# Substitutions in a minibinder designed against TsaE

The target was the tRNA threonylcarbamoyladenosine biosynthesis protein TsaE from the Terrabacteria group.

Target sequence: MAESDPSLAICTQTEEETRRFGEALGAALRRGAGVGAPPATLALAGPLGAGKTCLVQGLAVGLGVSGSVRSPTFTLIHEHRGPIPLFHVDLYRLEAAELESLGLEEVIDSPGVTAIEWPERAAGVLPREHLMIEFRFGPAAGARCLRLIPRGPRYERLVAALRGCGSSR

Starting binder sequence: MRRRRYRIRYPRRYRRRFRSYRQIRRFLRRLARELGVDDDILEAELPYENKRGEIFRIRAEYDPETGNLEVRL

Folding the sequences together gives this model.
């Protein structure tokens, strides 16, 4: 019952703050990635326009990948190569059965980081261990609220590290 | 100046089957090399076959400079 809630709530006031949090997340993932590190999966849930792509833009910077991250409205999979490859997946317009064999499982199992927007459409493919990030609009224009929900020890350590970076020290 | 796009449309008569991301990536990397499109984005429409045998048209963009690949419906 009181077995701690390992999640972390972050509120940002601007797109730039959301992007910078994404950058911090990418840097933390890169610091934790040794040779042969297992693939990481980030599930980004939330309404349209709530900052998911903005976070991924920052994530790309933090991971050191090249190329621009754009709004993925019709993009299914966008691979960004770099020291830690980033696979940006958007399932907004995809019915799970239509392209289940396109290799989404193959992508998720590839070395690097897979960031999935609209992850509820990938329920059968999403690994049991992942980082879920729930996005909501905040009270002011531009404000966003992110709830980081780690699923598994690796992601609990990641969130704990991020909590330490932004705390009142 | 923006980089140019080298666009290829797969023939209307379907003869080639693409059934996974890896097949698409391998095909486009090889195609870009064979066509010598080192400086341009390779853009291709490909027939994709799902597990039910249904054929979809997908659009793929491959950047030979970075190795980046984007797949769209």
């Amino acid at each position: 019952m009181a077995e701690s809630d390992p999640s972390l709530a972050i509120c940002t006031q601007t797109e730039e703050e959301t992007r910078r949090f994404g950058e911090a997340l990418g840097a933390a993932l890169r610091r934790g990635a040794g040779v042969g590190a297992p693939p990481a999966t980030l599930a980004l849930a939330g309404p349209l326009g709530a900052g998911k792509t903005c976070l991924v833009q920052g994530l790309a910077v933090g991971l050191g990948v090249s190329g621009s991250v754009r709004s993925p409205t019709f993009t299914l999979i966008h691979e960004h190569r770099g020291p830690i490859p980033l696979f940006h997946v958007d399932l907004y317009r995809l019915e799970a059965a239509e392209l289940e064999s396109l290799g989404l499982e193959e992508v998720i199992d590839s070395p690097g980081v897979t960031a999935i927007e609209w992850p509820e459409r990938a329920a059968g493919v999403l690994p049991r261990e992942h980082l879920m990030i729930e996005f909501r609009f905040g009270p002011a224009a531009g404000a966003r609220c992110l709830r980081l929900i780690p699923r598994g020890p690796r992601y609990e350590r990641l969130v704990a590290a991020l909590r330490g970076c932004g705390s009142s020290r | 100046m923006r980089r140019r796009r080298y666009r290829i449309r797969y023939p209307r008569r379907y003869r080639r089957r693409f059934r996974s991301y890896r097949q698409i990536r391998r095909f486009l990397r090889r195609l870009a090399r064979e066509l010598g499109v080192d400086d341009d984005i390779l853009e291709a429409e490909l027939p994709y076959e799902n597990k039910r045998g249904e054929i979809f048209r997908i659009r793929a963009e491959y950047d030979p400079e970075t190795g980046n690949l984007e797949v769209r419906l």

All structures and binding outcomes described here were predicted by computation, and none was measured in an experiment.

## Round 1: Lys51Ile and Arg72Trp

Introducing Lys51Ile and Arg72Trp into the starting binder was predicted to impair binding. Lys51, in a binder loop, had rested against target Ser101, while Arg72, on the fourth strand, had lain against target Phe74 and Thr75. Both substitutions exchanged a flexible, charged side chain for a hydrophobic one. The variant could not be placed reliably on the target, so the cause remained unclear, and the starting design was kept.

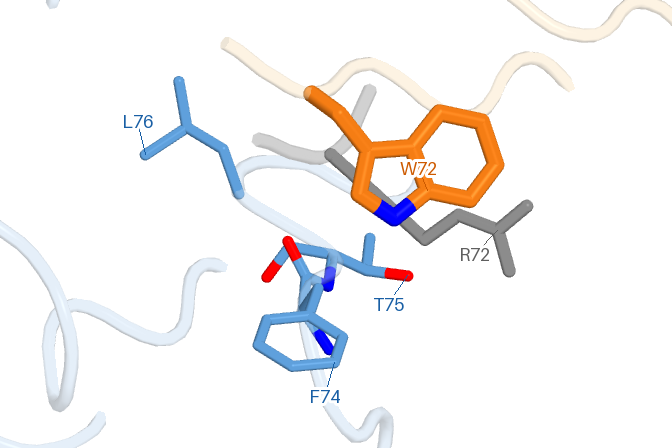
Arg72Trp is shown with target Phe74, Thr75 and Leu76, with the old side chain in gray, the new one in orange and target residues in blue. Here and below, any dashes link polar atoms that lie close in one sampled model; the text goes by what most predictions agree on, which may be fewer bonds.

## Round 2: Tyr21Val and Gly67Phe

Tyr21Val with Gly67Phe was predicted to be severely damaging relative to the starting design. From the binder's first helix, Tyr21 had packed against target Ile77, Glu79, Phe87 and Val107, with a hydrogen bond to Glu79 and a backbone hydrogen bond to Leu102. Binder Gly67, on the fourth strand, had only grazed target Arg81.

No dependable complex emerged, and the pair was discarded. Valine may have been too small for the largely hydrophobic patch, although crowding by the new phenylalanine was also possible.

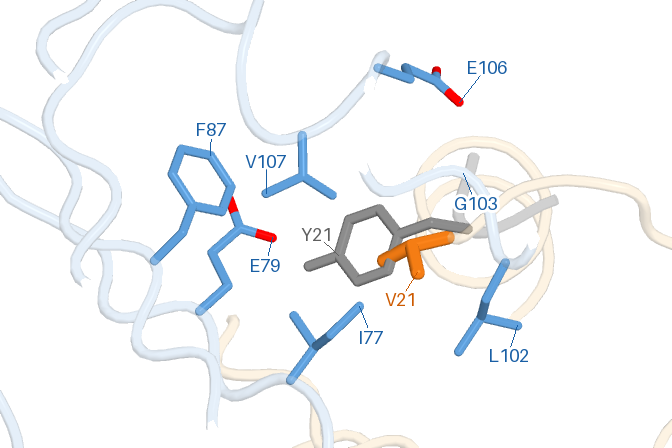
Tyr21Val is shown with nearby target residues, including Ile77, Glu79, Phe87 and Val107.

## Round 3: Tyr48Trp and Lys51Thr

Tyr48Trp and Lys51Thr were predicted to be tolerated, leaving binding about unchanged. On the binder's second strand, Tyr48 had packed against target Ser101 and Leu102 and hydrogen-bonded to the backbone of both. Tryptophan kept the packing and the bond to Ser101, suggesting that another aromatic ring could serve here. Binder Thr51 gave up the lysine's contact with target Ser101 and merely brushed Glu100, while binder Arg72 came near the like-charged target Arg70. The starting design remained the best design so far.

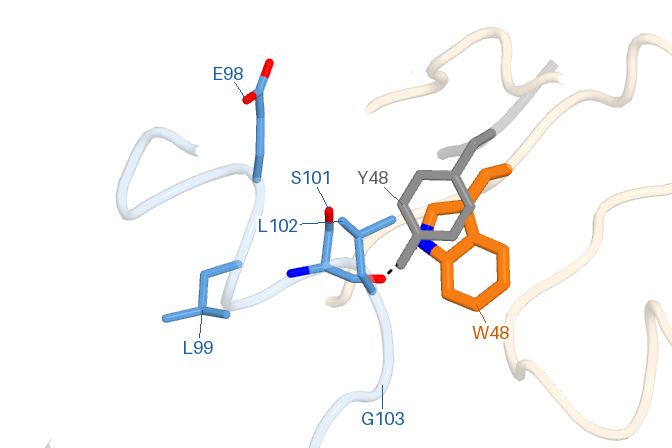
Tyr48Trp is shown with target Glu98, Leu99, Ser101, Leu102 and Gly103.

## Round 4: Tyr21Lys and Val71Phe

The variant carrying Tyr21Lys and Val71Phe was expected to be a much weaker binder and was not retained. Binder Val71, on the fourth strand, had formed backbone hydrogen bonds with Leu76 and Ile77 of a target strand. The new binding geometry was too uncertain to interpret. Lysine plausibly suited the hydrophobic surface under Tyr21 poorly, and a bulky phenylalanine could have disturbed the strand pairing.

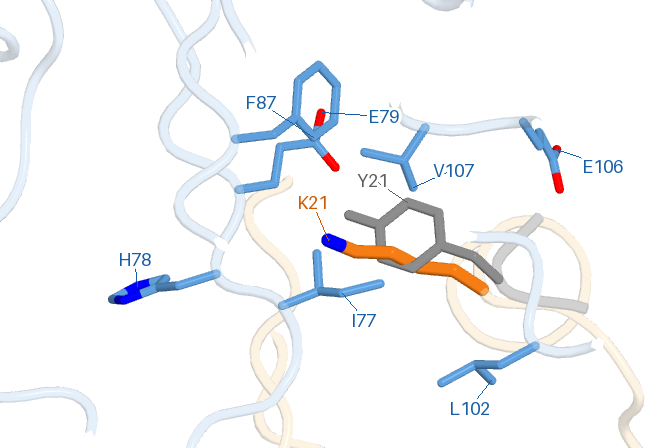
Tyr21Lys is shown near target Ile77, Glu79, Phe87 and Val107, with the variant superimposed on the earlier design's pose.

## Round 5: Tyr48Phe and Asn68Asp

Together, Tyr48Phe and Asn68Asp were predicted to be harmless but to offer no gain. Binder Phe48 still packed against target Ser101 and Leu102, although it lacked the hydroxyl that had bonded to their backbone. On the binder's fourth strand, Asn68 had hydrogen-bonded to the backbone of target Ser66 and Arg81 and contacted Glu79 and His80; aspartate kept only the Arg81 bond. The result suggested that the ring at position 48 mattered more than its hydroxyl. Neither substitution was carried forward.

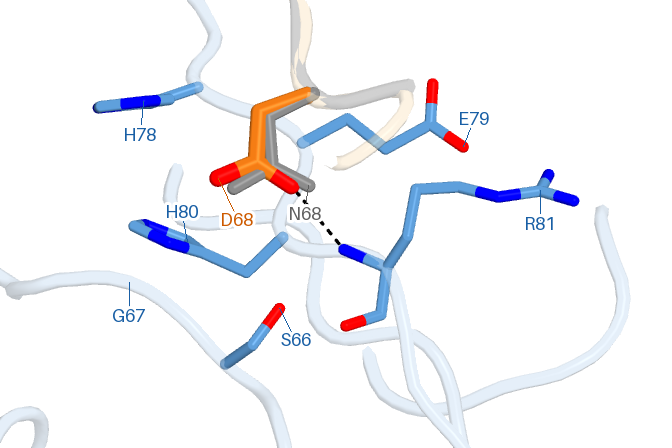
Asn68Asp is shown with target residues including Ser66, Glu79, His80 and Arg81.

## Round 6: Tyr21Leu, Arg22Leu, Asn50Ala and Glu70Val

Combining Tyr21Leu, Arg22Leu, Asn50Ala and Glu70Val was predicted to impair binding greatly. Next to Tyr21 in the binder helix, Arg22 had formed a salt bridge with target Glu106. On the binder's strands, Glu70 had hydrogen-bonded to target Thr75 and packed against Thr75 and His78, whereas Asn50 had only skimmed target Ala97 and Ser101.

Every replacement removed a polar group, which may have cost several interactions at once, but no reliable placement was available to show this. The starting design stayed in place.

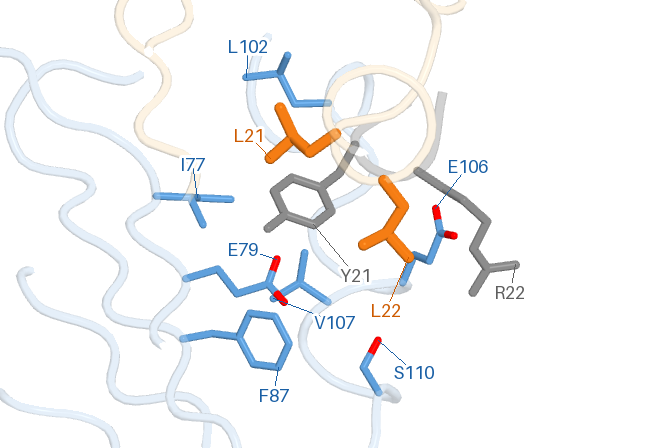
Tyr21Leu and Arg22Leu are shown with target residues including Ile77, Glu79, Phe87 and Glu106.

## Round 7: Leu31Gln, Val37Leu, Asp38Ser and Phe56Val

Combining Leu31Gln, Val37Leu, Asp38Ser and Phe56Val was predicted to improve binding. Binder position 31, in the first helix, and loop positions 37 and 38 had no persistent target contact before or after. On the third strand, Phe56 had lain against target Glu98, a contact that the smaller valine lost. The contacts therefore did not explain the gain, and no single substitution could be credited. This variant became the best design so far.

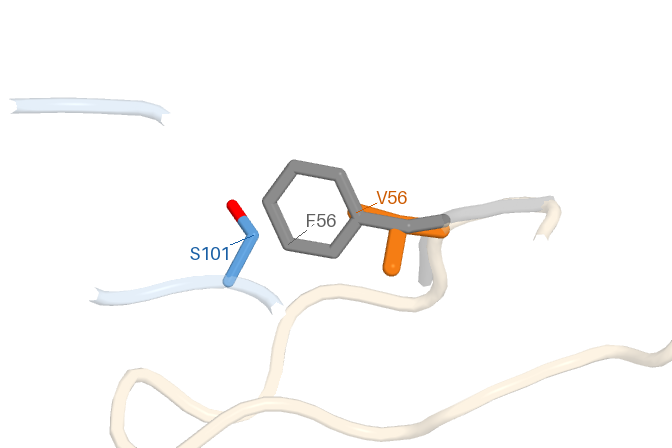
Phe56Val is shown near target Ser101, with the old binder superimposed on the new pose.

## Round 8: Arg29Glu and Asp40Glu

Added to the round 7 design, Arg29Glu and Asp40Glu were predicted to be advantageous. Arg29, in the binder helix, had made no lasting target contact, whereas glutamate lightly touched target Arg81. Binder loop position 40 had no steady partner in either form. Elsewhere, binder Arg25 stopped packing against target Arg81, and binder Glu70 lost a salt bridge with target Arg70.

A negative charge near Arg81 may have eased repulsion between the target and this arginine-rich binder, although the substitution was not tested alone. Both substitutions were carried forward.

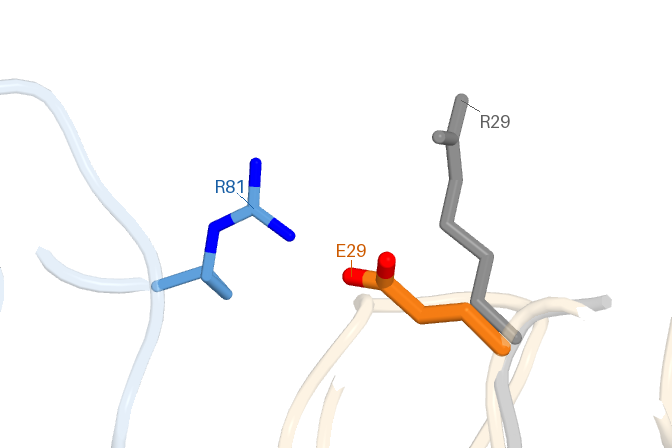
Arg29Glu is shown with target Arg81.

## Round 9: Tyr21Asn, Arg22Asn, Glu29Tyr and Glu70Tyr

With Tyr21Asn, Arg22Asn, Glu29Tyr and Glu70Tyr, the protein was expected to be a far weaker binder than the round 8 design. Its position on the target could not be modelled with confidence. Short, neutral asparagines probably could not reproduce the packing of Tyr21 or the salt bridge from Arg22 to target Glu106. The new tyrosines also replaced acidic side chains that had met target Arg81 and Thr75. The set was rejected.

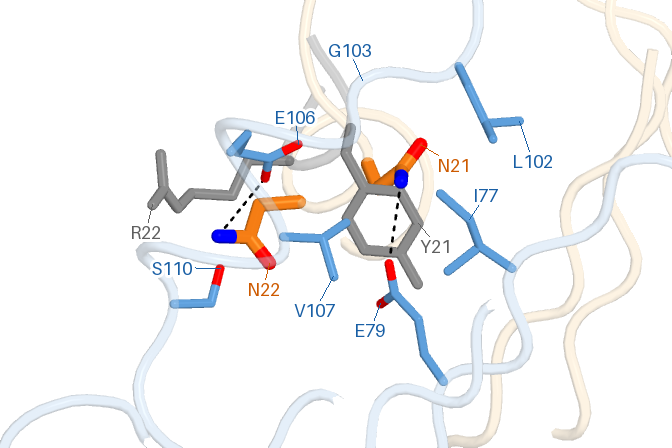
Tyr21Asn and Arg22Asn are shown with target residues including Ile77, Glu79, Glu106 and Val107.

## Round 10: Tyr21Leu and Gln23Glu

The helix substitutions Tyr21Leu and Gln23Glu were predicted to be harmful. Leucine preserved contact with target Ile77 and Val107 but lost the tyrosine's packing against Glu79 and Phe87 and the hydrogen bonds to Glu79 and Glu106. Binder position 23 made no steady contact before or after.

Nearby, binder Arg22 lost its packing and salt bridge with target Glu106, and binder Arg25 no longer packed against target Glu79. New interactions from binder Glu70 to target Arg70 and His78 apparently did not compensate. Hydrophobicity alone thus seemed insufficient at position 21, and the round 8 design was kept.

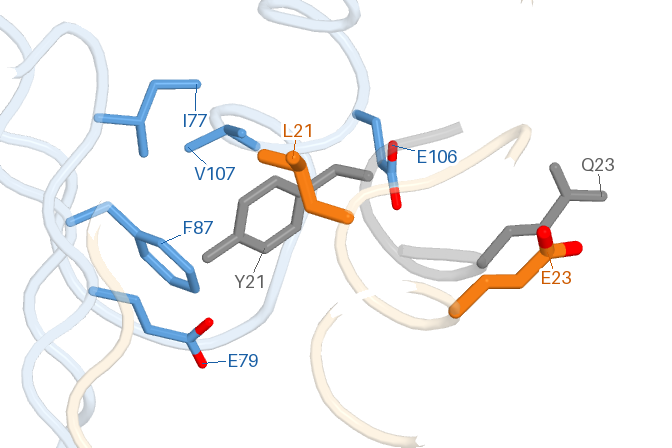
Tyr21Leu and Gln23Glu are shown with target Ile77, Glu79, Phe87, Glu106 and Val107.

## Round 11: Ser20Gly and Arg22His

Ser20Gly and Arg22His were predicted to be helpful. Position 20, in the loop preceding the binder helix, touched target Glu106 only lightly as either residue. His22 gave up the arginine's salt bridge with Glu106 but kept the packing and backbone hydrogen bond, and it added a hydrogen bond to target Ser110. Binder Leu73 also gained contact with target Glu98.

The salt bridge therefore appeared dispensable. The gain could have come from the new contacts or from the backbone freedom of glycine, and the variant became the best design so far.

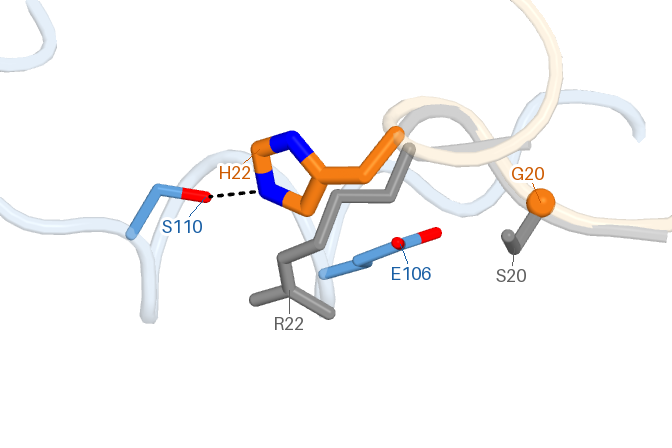
Arg22His and Ser20Gly are shown with target Glu106 and Ser110.

## Round 12: Asn68Leu and Val71Leu

Against the round 11 design, Asn68Leu and Val71Leu were predicted to be highly damaging. Binder Asn68 had hydrogen-bonded to target Ser66 and to the backbone of Ser66 and Arg81. Leucine, whose side chain cannot make such bonds, only packed against target His78 and His80. Binder Leu71 maintained backbone pairing with target Leu76 and Ile77 but lost the valine's contact with Leu102.

Either loss could have contributed, despite a new hydrogen bond from binder Glu70 to target His78. The earlier tolerance of aspartate was consistent with a need for a small polar residue at position 68. The pair was dropped.

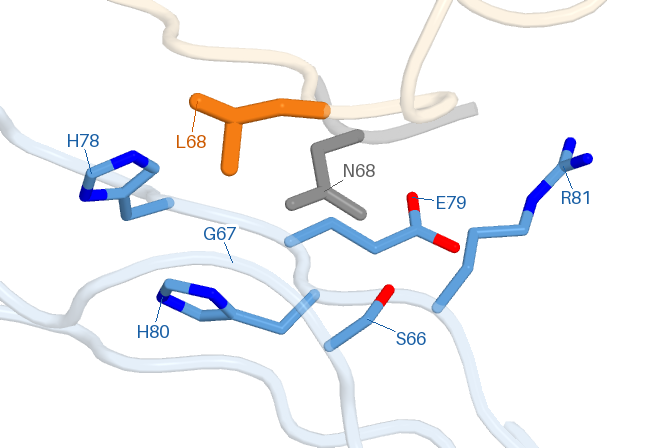
Asn68Leu is shown with target residues including Ser66, His78, His80 and Arg81.

## Round 13: Arg25Leu and Leu69Val

Arg25Leu together with Leu69Val was predicted to impair binding severely. From the binder helix, Arg25 had packed against target Glu79 and formed a salt bridge with it, despite lying close to the positive target Arg81. Leucine contacted Arg81 instead. On the fourth strand, Val69 preserved the backbone hydrogen bond with target Glu79, but binder Ile58 and Val71 both lost contact with target Leu102. The missing salt bridge and looser packing were both plausible causes, and neither substitution was kept.

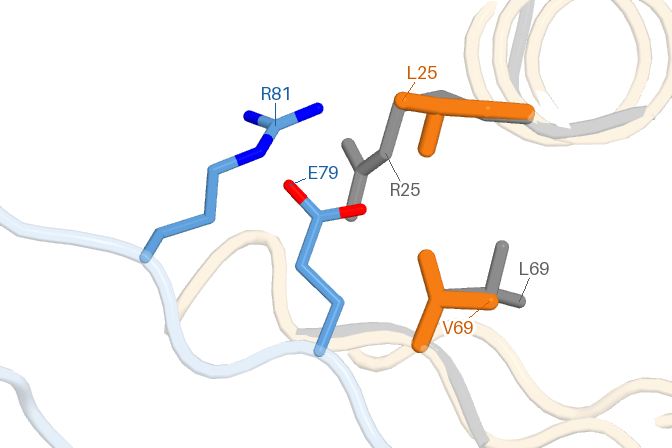
Leu69Val and Arg25Leu are shown with target Glu79 and Arg81.

## Round 14: Arg25Ser and Gly67Trp

The Arg25Ser and Gly67Trp variant was expected to be a much weaker binder than the best design so far. No trustworthy arrangement of the complex was obtained. Serine, like leucine, could not supply the salt bridge to target Glu79, and tryptophan may have been too large where glycine had just reached target Arg81. The round 11 design was retained.

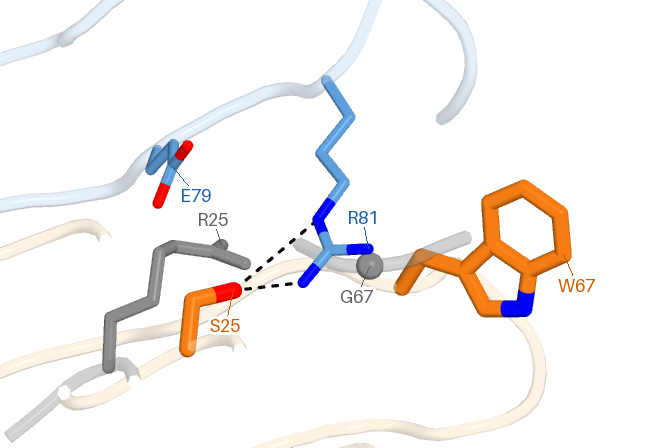
Arg25Ser and Gly67Trp are shown with target Glu79 and Arg81.

## Round 15: Arg17Pro, Tyr48Phe, Ile55Val and Ile58Val

As a group, Arg17Pro, Tyr48Phe, Ile55Val and Ile58Val were predicted to be harmful and were not adopted. Binder Phe48 kept its packing against target Ser101 and Leu102 but lost the tyrosine's hydrogen bond to the Gly103 backbone. On the third strand, Val58 contacted target Leu102 as isoleucine had. Binder loop position 17 and strand position 55 had no steady target contact in either design.

Because Tyr48Phe had been tolerated in round 5, albeit in another background, the lost hydroxyl was an uncertain explanation. Proline or the smaller valines might instead have altered the binder's own structure.

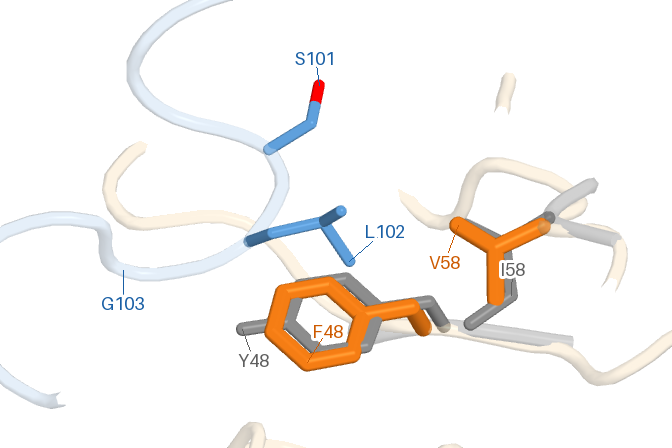
Tyr48Phe and Ile58Val are shown with target Ser101, Leu102 and Gly103.

## The resulting design

The round 11 design was the best overall and was expected to be a much stronger binder than the start, although its interface was predicted with only moderate confidence. It carried Ser20Gly, Arg22His, Arg29Glu, Leu31Gln, Val37Leu, Asp38Ser, Asp40Glu and Phe56Val.

Final binder sequence: MRRRRYRIRYPRRYRRRFRGYHQIRRFLERQARELGLSDEILEAELPYENKRGEIVRIRAEYDPETGNLEVRL

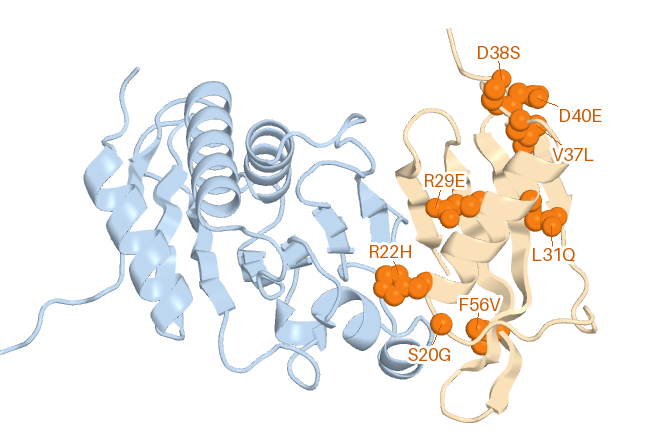
The whole final complex is shown with the target in pale blue, the binder in pale orange and side chains that differ from the start as orange spheres.

## What the predictions favored

The predictions favored a binder whose fourth strand paired, through the backbone of Leu69 and Val71, with target Leu76, Ile77 and Glu79. In the helix, they favored tyrosine at position 21, able both to cover target Ile77, Phe87 and Val107 and to hydrogen-bond to Glu79, along with arginine at position 25 for a salt bridge to the same glutamate. Histidine at position 22 suited target Glu106 and Ser110, and glutamate at position 29 appeared to suit target Arg81. A small polar residue at binder position 68 and an aromatic ring at position 48 completed the pattern, with binder Ile58 and Val71 packed against target Leu102.

Since substitutions were always made in groups, these preferences remained inferences. The changes to avoid, according to the predictions, were aliphatic, charged or small polar replacements for binder Tyr21, loss of the positive charge at position 25, bulky aromatics at position 67, and a hydrophobic residue at position 68 or a larger one at position 71.